The starting design is a 65-residue minibinder that lays two helices against a largely helical face of its target, shikimate kinase from Planctomycetota. All the structures and binding effects described here come from computation, and none has been measured.

Target sequence: MAHIALIGLPGSGKSTLGPLLGEALQAPFLDVDKVLEQSSGSTPRQWVEDLDWETFRSAESVVLASLHRNLEMSESLVLGCGGGIVEAAENRLILEKWQCVWLDAADEILVDRTCDSDRPDHPGISPRDVPRVLRAQREKWYRQLGGEAVDTSNLNPEEVLAIIMKRWGI

Starting binder sequence: SRELIRALRALVIEALRQLLQAAGNDDYDIAEARANLRDRLADLRRLRRSSSDDDDDRRRRRRRR

Modelled complex:
């Protein structure tokens, strides 16, 4: 039984690799932020812009805790986690019980991959600087949970999948 | 005002928690739980909009010196 959580900055490849890893493991793939959106009827952008980051982060934590609580009813599960999920200590305590895979890429590639996304804006931060700023805030927690990053900058999805399966013995 | 926002935020988060619990249990009315979350979200949005407007008005008045 495999309980795998993909973590890392926006644009690192979680949404591409998650379904592929789920297929390879014959396990469901769930995106935590999509589960929140489907449950609430509001996108992450709507949560943040209409309310605030604090409320969005709390809602994200409730979804993660619910998915974790229900693990014993699933044989295996792959989660795609929003880039900021690691900022809440309660989330890190839950994720410590998962096999976390830290996906990463060069800052300019992260910028290119997210320039047209519907992710919430970061007021006061130029889009070009977002990966650098978020990395400075979060890298310690990605490393704590996932160890060494898998760099997706110049690898196709099949190459990344092979590295993940070899390194985590799956 | 801050106390009201904090209290309503807590109600939104609890409504979400109850909806997710209801999704796995036939004894609960999922439709009622979803409507409650929607209503609490709408309440919080209205309060946040009013607070933001008040803050902007105060800042504008201070700049007129």
């Amino acid at each position: 039984m495999a309980h795998i959580a993909l973590i890392g900055l926006p644009g690192s490849g979680k949404s591409t690799l998650g379904p592929l890893l789920g297929e390879a493991l014959q396990a469901p793939f769930l995106d935590v932020d999509k589960v929140l959106e489907q449950s609430s009827g509001s996108t992450p952008r709507q949560w943040v812009e209409d309310l605030d980051w604090e409320t969005f982060r709390s809602a994200e934590s409730v979804v993660l805790a619910s998915l974790h609580r229900n693990l014993e009813m699933s044989e295996s599960l792959v989660l795609g986690c929003g880039g900021g999920i690691v900022e809440a200590a309660e989330n890190r305590l839950i994720l410590e019980k998962w096999q976390c895979v830290w996906l990463d890429a060069a800052d300019e590639i992260l910028v290119d991959r997210t320039c047209d996304s519907d992710r919430p804006d970061h007021p006061g931060i130029s889009p070009r600087d977002v990966p650098r700023v978020l990395r400075a805030q979060r890298e310690k927690w990605y490393r704590q949970l996932g160890g060494e990053a898998v760099d997706t900058s110049n690898l196709n999805p099949e190459e990344v999948l092979a590295i993940i399966m070899k390194r985590w013995g799956i | 005002s801050r106390e009201l926002i904090r209290a309503l935020r807590a109600l939104v988060i609890e409504a979400l928690r109850q909806l997710l619990q209801a999704a796995g249990n036939d004894d609960y009315d999922i439709a009622e739980a979803r409507a409650n979350l929607r209503d609490r979200l709408a309440d919080l949005r209205r309060l946040r909009r009013s607070s933001s407007d008040d803050d902007d008005d105060r800042r504008r008045r201070r700049r007129r010196r």

On the binder's first helix, Ile13, Leu16, Arg17 and Leu20 cover a mostly nonpolar patch around the target's Ala59 and Val62, while Arg9 reaches the target's Asp52 and Glu54. On the second helix, Leu37, Leu41 and Leu44 rest against the target's Ser40, Trp47 and Leu51, respectively. The binder's Arg45 and Arg48 form salt bridges with the target's Asp50 and Asp52.

Each step mutates the binder and compares the result with the parent, the best design up to that point.

## Step 1: I13P

Ile13, in the binder's first helix, rests against the target's Ser58 and Ala59. With I13P, the binder is predicted to bind much less strongly than the parent, and no reliable bound structure emerges. Proline lacks the backbone amide hydrogen that a helix needs, so it probably distorts the helix just where it meets the target. The mutation is dropped.

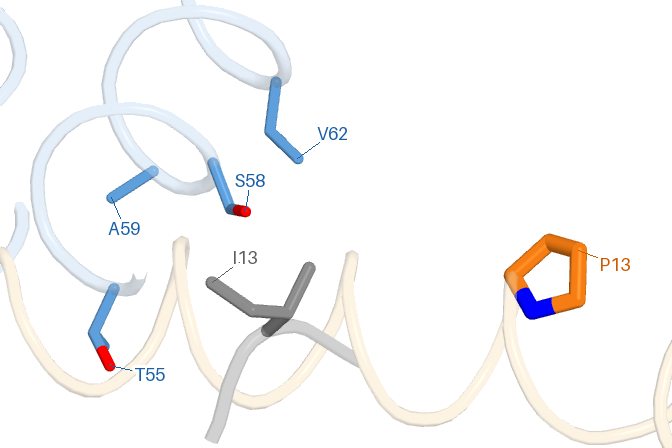
I13P near the target's Thr55, Ser58, Ala59 and Val62, with the variant laid onto the parent's pose, the old side chain in gray, the new one in orange and target residues in blue. The close-ups each come from a single predicted structure, whose polar contacts are dashed; some don't hold up in repeat predictions, and the text doesn't count them.

## Step 2: I13L

I13L replaces the same isoleucine, next to the target's Ser58 and Ala59, with its isomer. This variant is predicted to perform better than the parent. Leu13 keeps both contacts and also reaches the target's Val62. Leucine branches farther from the backbone, which probably helps it cover this patch and also suits a helix better. I13L is carried forward.

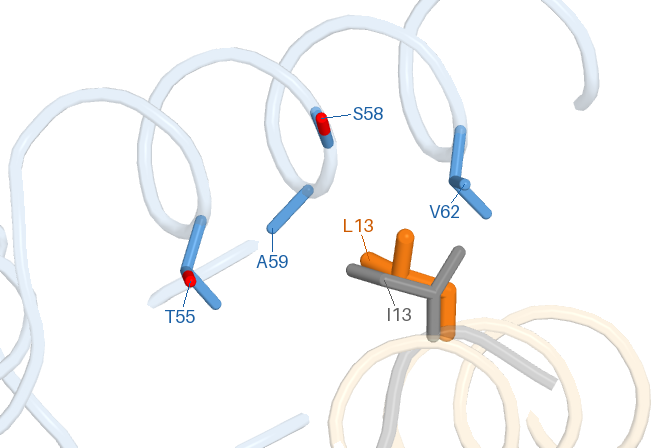
I13L beside the target's Thr55, Ser58, Ala59 and Val62.

## Step 3: R9G

The binder's Arg9 forms salt bridges with the target's Asp52 and Glu54, and both lies against and hydrogen-bonds to Thr55. The binder bearing R9G is expected to engage the target far less tightly than the parent, and its placement becomes uncertain. Glycine removes the positive charge facing this acidic patch and makes the helix more flexible, and either could contribute. Arg9 stays.

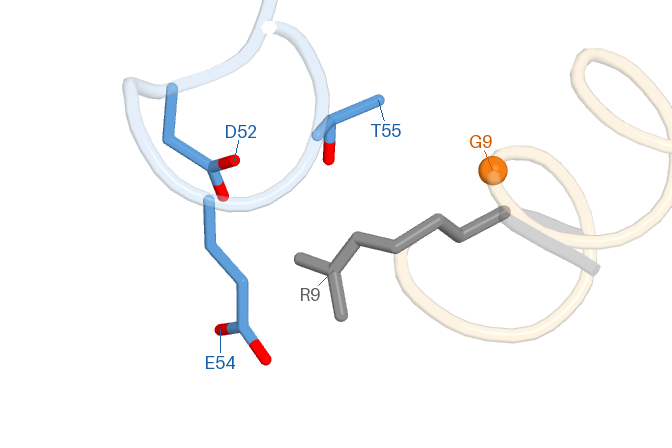
R9G with the target's Asp52, Glu54 and Thr55.

## Step 4: L19I and L41F

The binder's Leu19, in the first helix, touches the target's Ser39, and its Leu41, in the second, lies against Trp47. For L19I with L41F, the predicted outcome is a large loss of affinity.

Ile19 still touches Ser39, while Phe41 spreads across the target's Ser42, Trp47, Asp50 and Leu51. The binder's Arg45 loses its hydrogen bond to Ser42, so the ring may be crowding a useful neighbor. Isoleucine's poorer fit to a helix could also matter, and the effects cannot be separated. Neither mutation is kept.

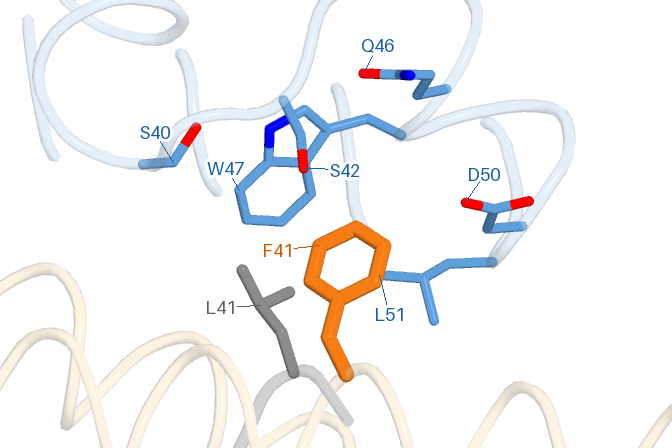
L41F among the target's Ser40, Ser42, Gln46, Trp47, Asp50 and Leu51.

## Step 5: L16A and L37Y

The binder's Leu16 nestles among the target's Leu36, Ala59 and Val62, and its Leu37 rests on Ser40. Given L16A and L37Y together, the binder is predicted to bind much more weakly, with no dependable model of the complex. Alanine probably leaves a gap in the nonpolar center of the interface, while tyrosine may be too bulky beside Ser40. Either could be responsible, and the parent stands.

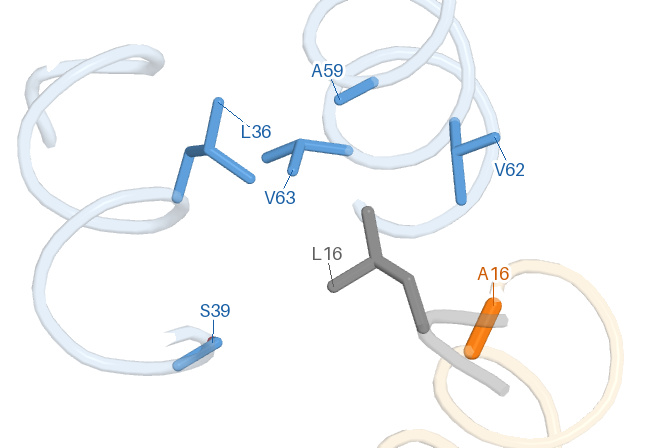
L16A near the target's Leu36, Ser39, Ala59, Val62 and Val63, with the variant laid onto the parent's pose.

## Step 6: R45F

Arg45, on the binder's second helix, hydrogen-bonds to the target's Ser42, forms a salt bridge with Asp50 and lies along Asp50 and Leu51. The R45F variant fares far worse than the parent in the prediction, and no convincing bound arrangement is found. Phenylalanine can make neither polar interaction, and its rigid ring probably fits poorly where a flexible chain lay. Arg45 is retained.

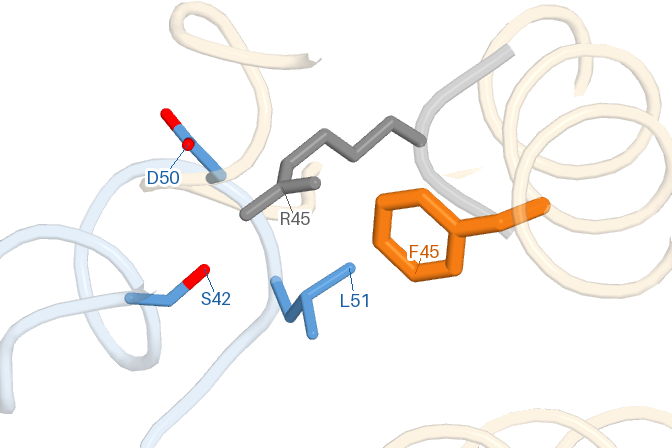
R45F beside the target's Ser42, Asp50 and Leu51, with the variant laid onto the parent's pose.

## Step 7: L13H and R48L

The binder's Leu13 covers the target's Ser58, Ala59 and Val62. Its Arg48 lies against the target's Leu51 and Asp52, hydrogen-bonding to the backbone of the former and pairing with the charge of the latter. A binder carrying L13H and R48L is expected to hold the target far less tightly than the parent.

The model cannot place it with any certainty. Histidine brings a polar ring to a mostly nonpolar patch, and leucine gives up the arginine's polar bonds. Both are plausible causes, and both mutations are discarded.

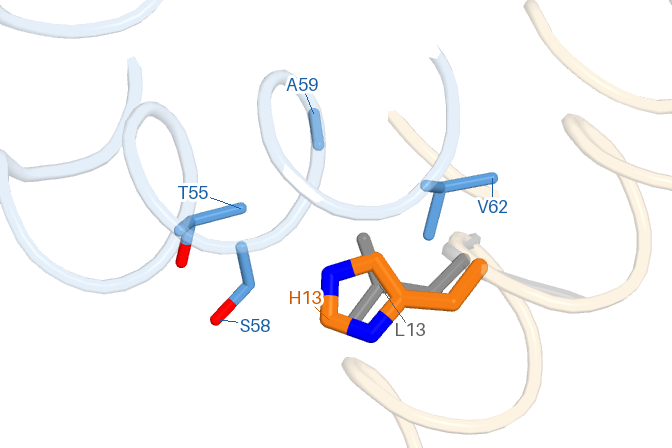
L13H with the target's Thr55, Ser58, Ala59 and Val62.

## Step 8: R17I

Arg17, in the binder's first helix, leans on the target's Val62. The prediction for R17I is a loss of affinity. Ile17 still touches Val62, so the contacts do not explain the result. A side chain that branches close to the backbone may sit less comfortably in this helix than a long, flexible one. The parent is unchanged.

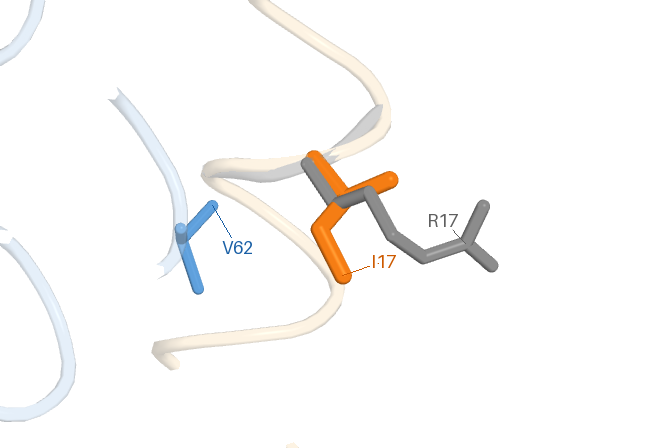
R17I next to the target's Val62.

## Step 9: A23E and R65P

Neither Ala23, in the binder's first helix, nor Arg65, at the tip of its tail, has a lasting contact with the target. With A23E and R65P, the binder is predicted to bind more strongly than the parent.

Glu23 now hydrogen-bonds to the target's Ser39, while Pro65 makes no persistent contact. A carboxylate is a good partner for a serine hydroxyl, so the new bond is a plausible explanation, although neither mutation is tested alone. Both pass into the new parent.

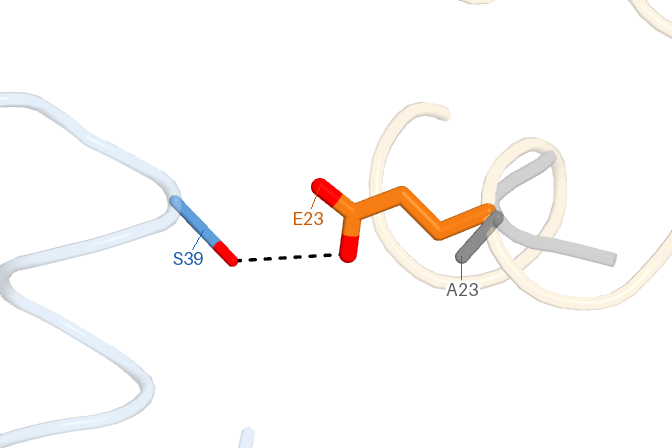
A23E beside the target's Ser39.

## Step 10: L16F

L16F enlarges the binder's Leu16, which sits among the target's Leu36, Ala59 and Val62. The variant's computed performance is worse than the parent's.

Phe16 keeps those contacts and adds the target's Ser39, Ser40 and Val63. Elsewhere, the binder's Leu19 loses touch with Ser39, and its Arg48 comes to rest against the target's Asp52. The ring may be too large for the site and so shift its neighbors, a reminder that touching more residues need not mean fitting better. Leu16 stays.

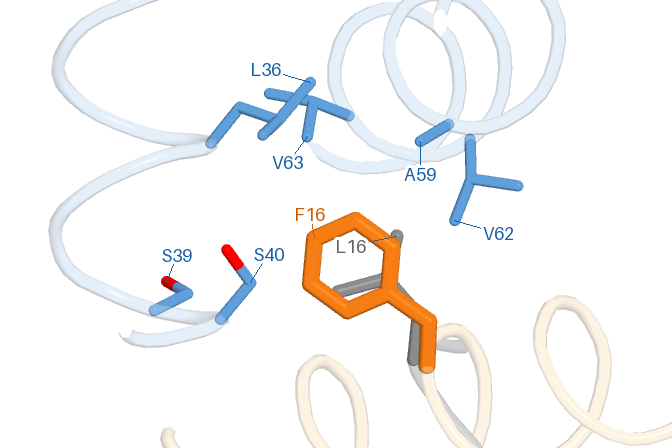
L16F among the target's Leu36, Ser39, Ser40, Ala59, Val62 and Val63.

## Step 11: E23P and R45E

The binder's Glu23 hydrogen-bonds to the target's Ser39, and its Arg45 engages Ser42, Asp50 and Leu51. With E23P and R45E, the binder is expected to engage the target less tightly than the parent.

Pro23 has no lasting target contact. Glu45 gives up Ser42 and Leu51 and still touches Asp50, now setting one negative charge beside another. Repulsion and lost hydrogen bonds probably contribute, in unknown shares. The complex survives in the model, unlike with R45F, which hints that the ring's shape was part of the trouble there. Neither mutation is kept.

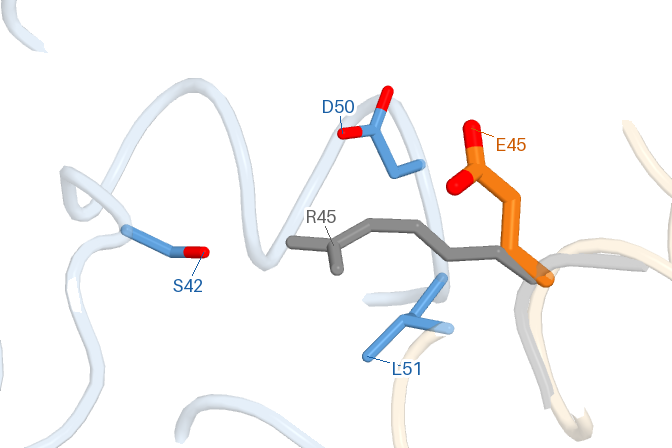
R45E with the target's Ser42, Asp50 and Leu51.

## Step 12: L19Q and E23Q

The binder's Leu19 and Glu23, a helical turn apart, both meet the target's Ser39, one by packing and the other by a hydrogen bond. The predicted result of L19Q with E23Q is a steep fall in affinity, with no trustworthy bound structure. Glutamine makes position 19 polar and, being neutral, may accept a weaker hydrogen bond at position 23. Which change matters more is unresolved, and the parent stands.

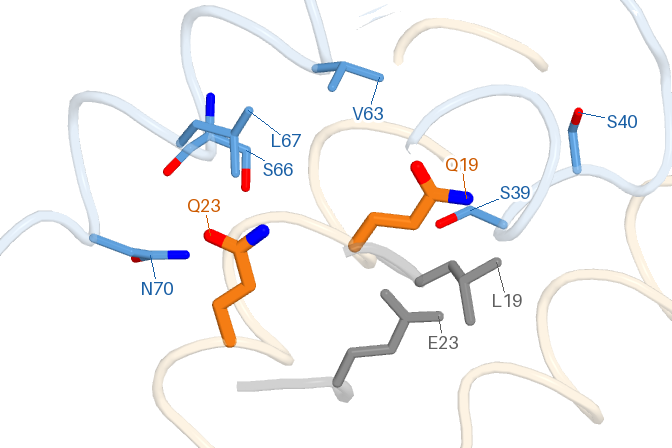
L19Q and E23Q near the target's Ser39, Ser40, Val63, Ser66, Leu67 and Asn70, with the variant laid onto the parent's pose.

## Step 13: R17M

R17M revisits the binder's Arg17, which leans on the target's Val62. This binder is predicted to bind about as strongly as the parent, and Met17 keeps the same contact. Taken with R17I, this suggests that a long, unbranched side chain matters more here than a positive charge. With no clear gain, Arg17 remains.

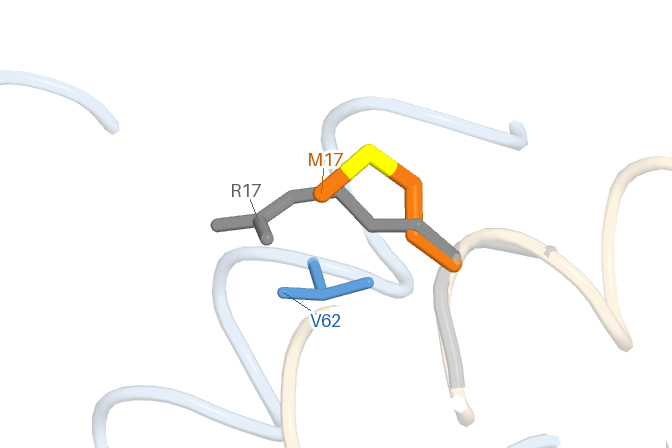
R17M next to the target's Val62.

## Step 14: R38H and L44F

In the binder's second helix, Arg38 has no persistent target contact, and Leu44 touches the target's Leu51. The variant with R38H and L44F is predicted to outperform the parent.

His38 likewise makes no lasting contact. Phe44 keeps Leu51 and extends to the target's Thr55, while the binder's Arg48 stops packing against Leu51. The ring plausibly fills spare room over the leucine and the threonine's methyl group, although a contribution from His38 cannot be excluded. Both mutations are carried forward.

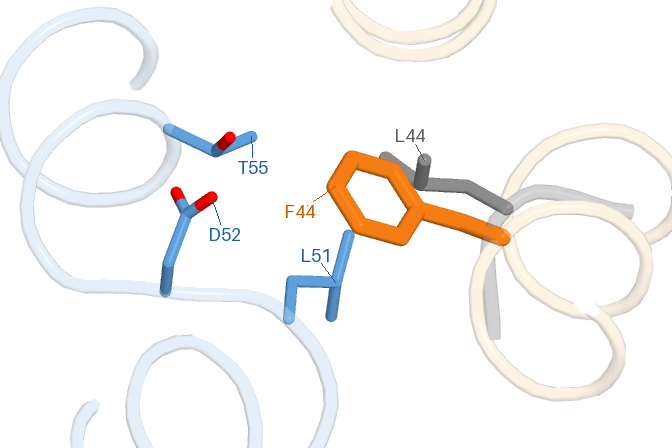
L44F beside the target's Leu51, Asp52 and Thr55.

## Step 15: L13P and L19F

In the binder's first helix, Leu13 lies over the target's Ser58, Ala59 and Val62, and Leu19 touches Ser39. The binder bearing L13P and L19F is expected to engage the target much less tightly than the parent, and no reliable complex emerges. Proline alone at position 13 had a similar effect in step 1, so helix distortion could be enough to explain this. Little can be concluded about Phe19, and both mutations are dropped.

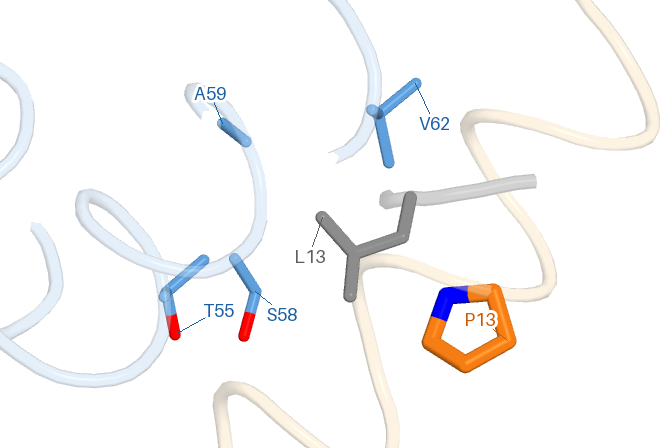
L13P near the target's Thr55, Ser58, Ala59 and Val62, with the variant laid onto the parent's pose.

## Step 16: R63Q

Arg63 lies in the binder's tail and has no lasting contact with the target. For R63Q, the prediction is essentially no change in affinity. Gln63 also stays clear of the target, which probably explains the result. The binder's Arg48 regains its packing against the target's Leu51, with no evident benefit. The mutation is not adopted.

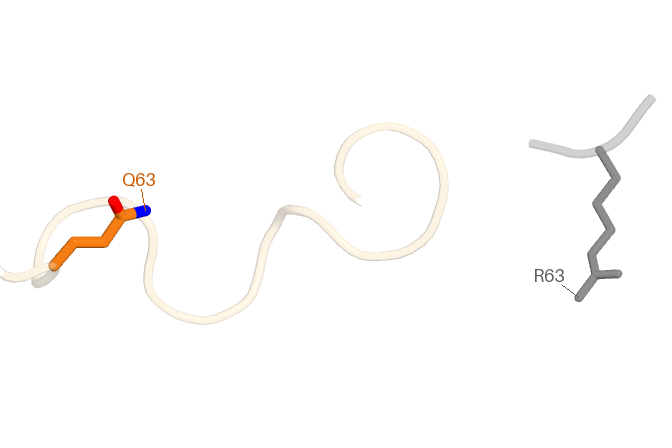
R63Q, with the parent laid onto the variant's pose and no target residue close enough to be drawn.

The best design overall is the one from step 14, carrying I13L, A23E, R38H, L44F and R65P. It is predicted to bind far better than the starting design, and its interface is modelled with confidence.

Final binder sequence: SRELIRALRALVLEALRQLLQAEGNDDYDIAEARANLHDRLADFRRLRRSSSDDDDDRRRRRRRP

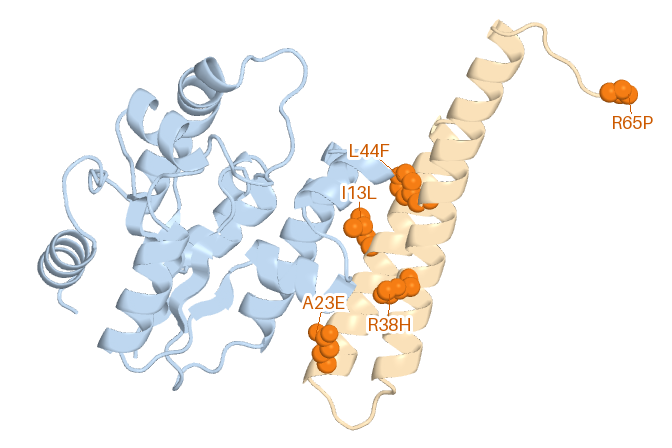
The whole final complex, with the target in pale blue, the binder in pale orange and the side chains that differ from the start as orange spheres.

Taken together, the predictions favor a binder that covers the target's nonpolar surface with well-sized side chains and answers its acidic residues with arginine. Over the target's Leu36, Ala59 and Val62, they favor leucine at binder positions 13 and 16, flanked by Leu20 and a long, unbranched residue at 17. On the acidic side, they favor Arg9 facing the target's Asp52 and Glu54, and Arg45 facing Asp50 and Ser42.

Other preferences rest on paired mutations and are less certain. These are the binder's Leu19 and Glu23 at the target's Ser39, Leu37 at Ser40, Leu41 at Trp47, Phe44 over Leu51 and Thr55, and Arg48 at the backbone of Leu51.

The predictions argue against proline at binder position 13, glycine at 9, isoleucine at 17 and phenylalanine at 16 or 45. More tentatively, they disfavor a ring at 41, a small residue at 16, polar residues at 13 or 19, and a negative charge facing the target's Asp50.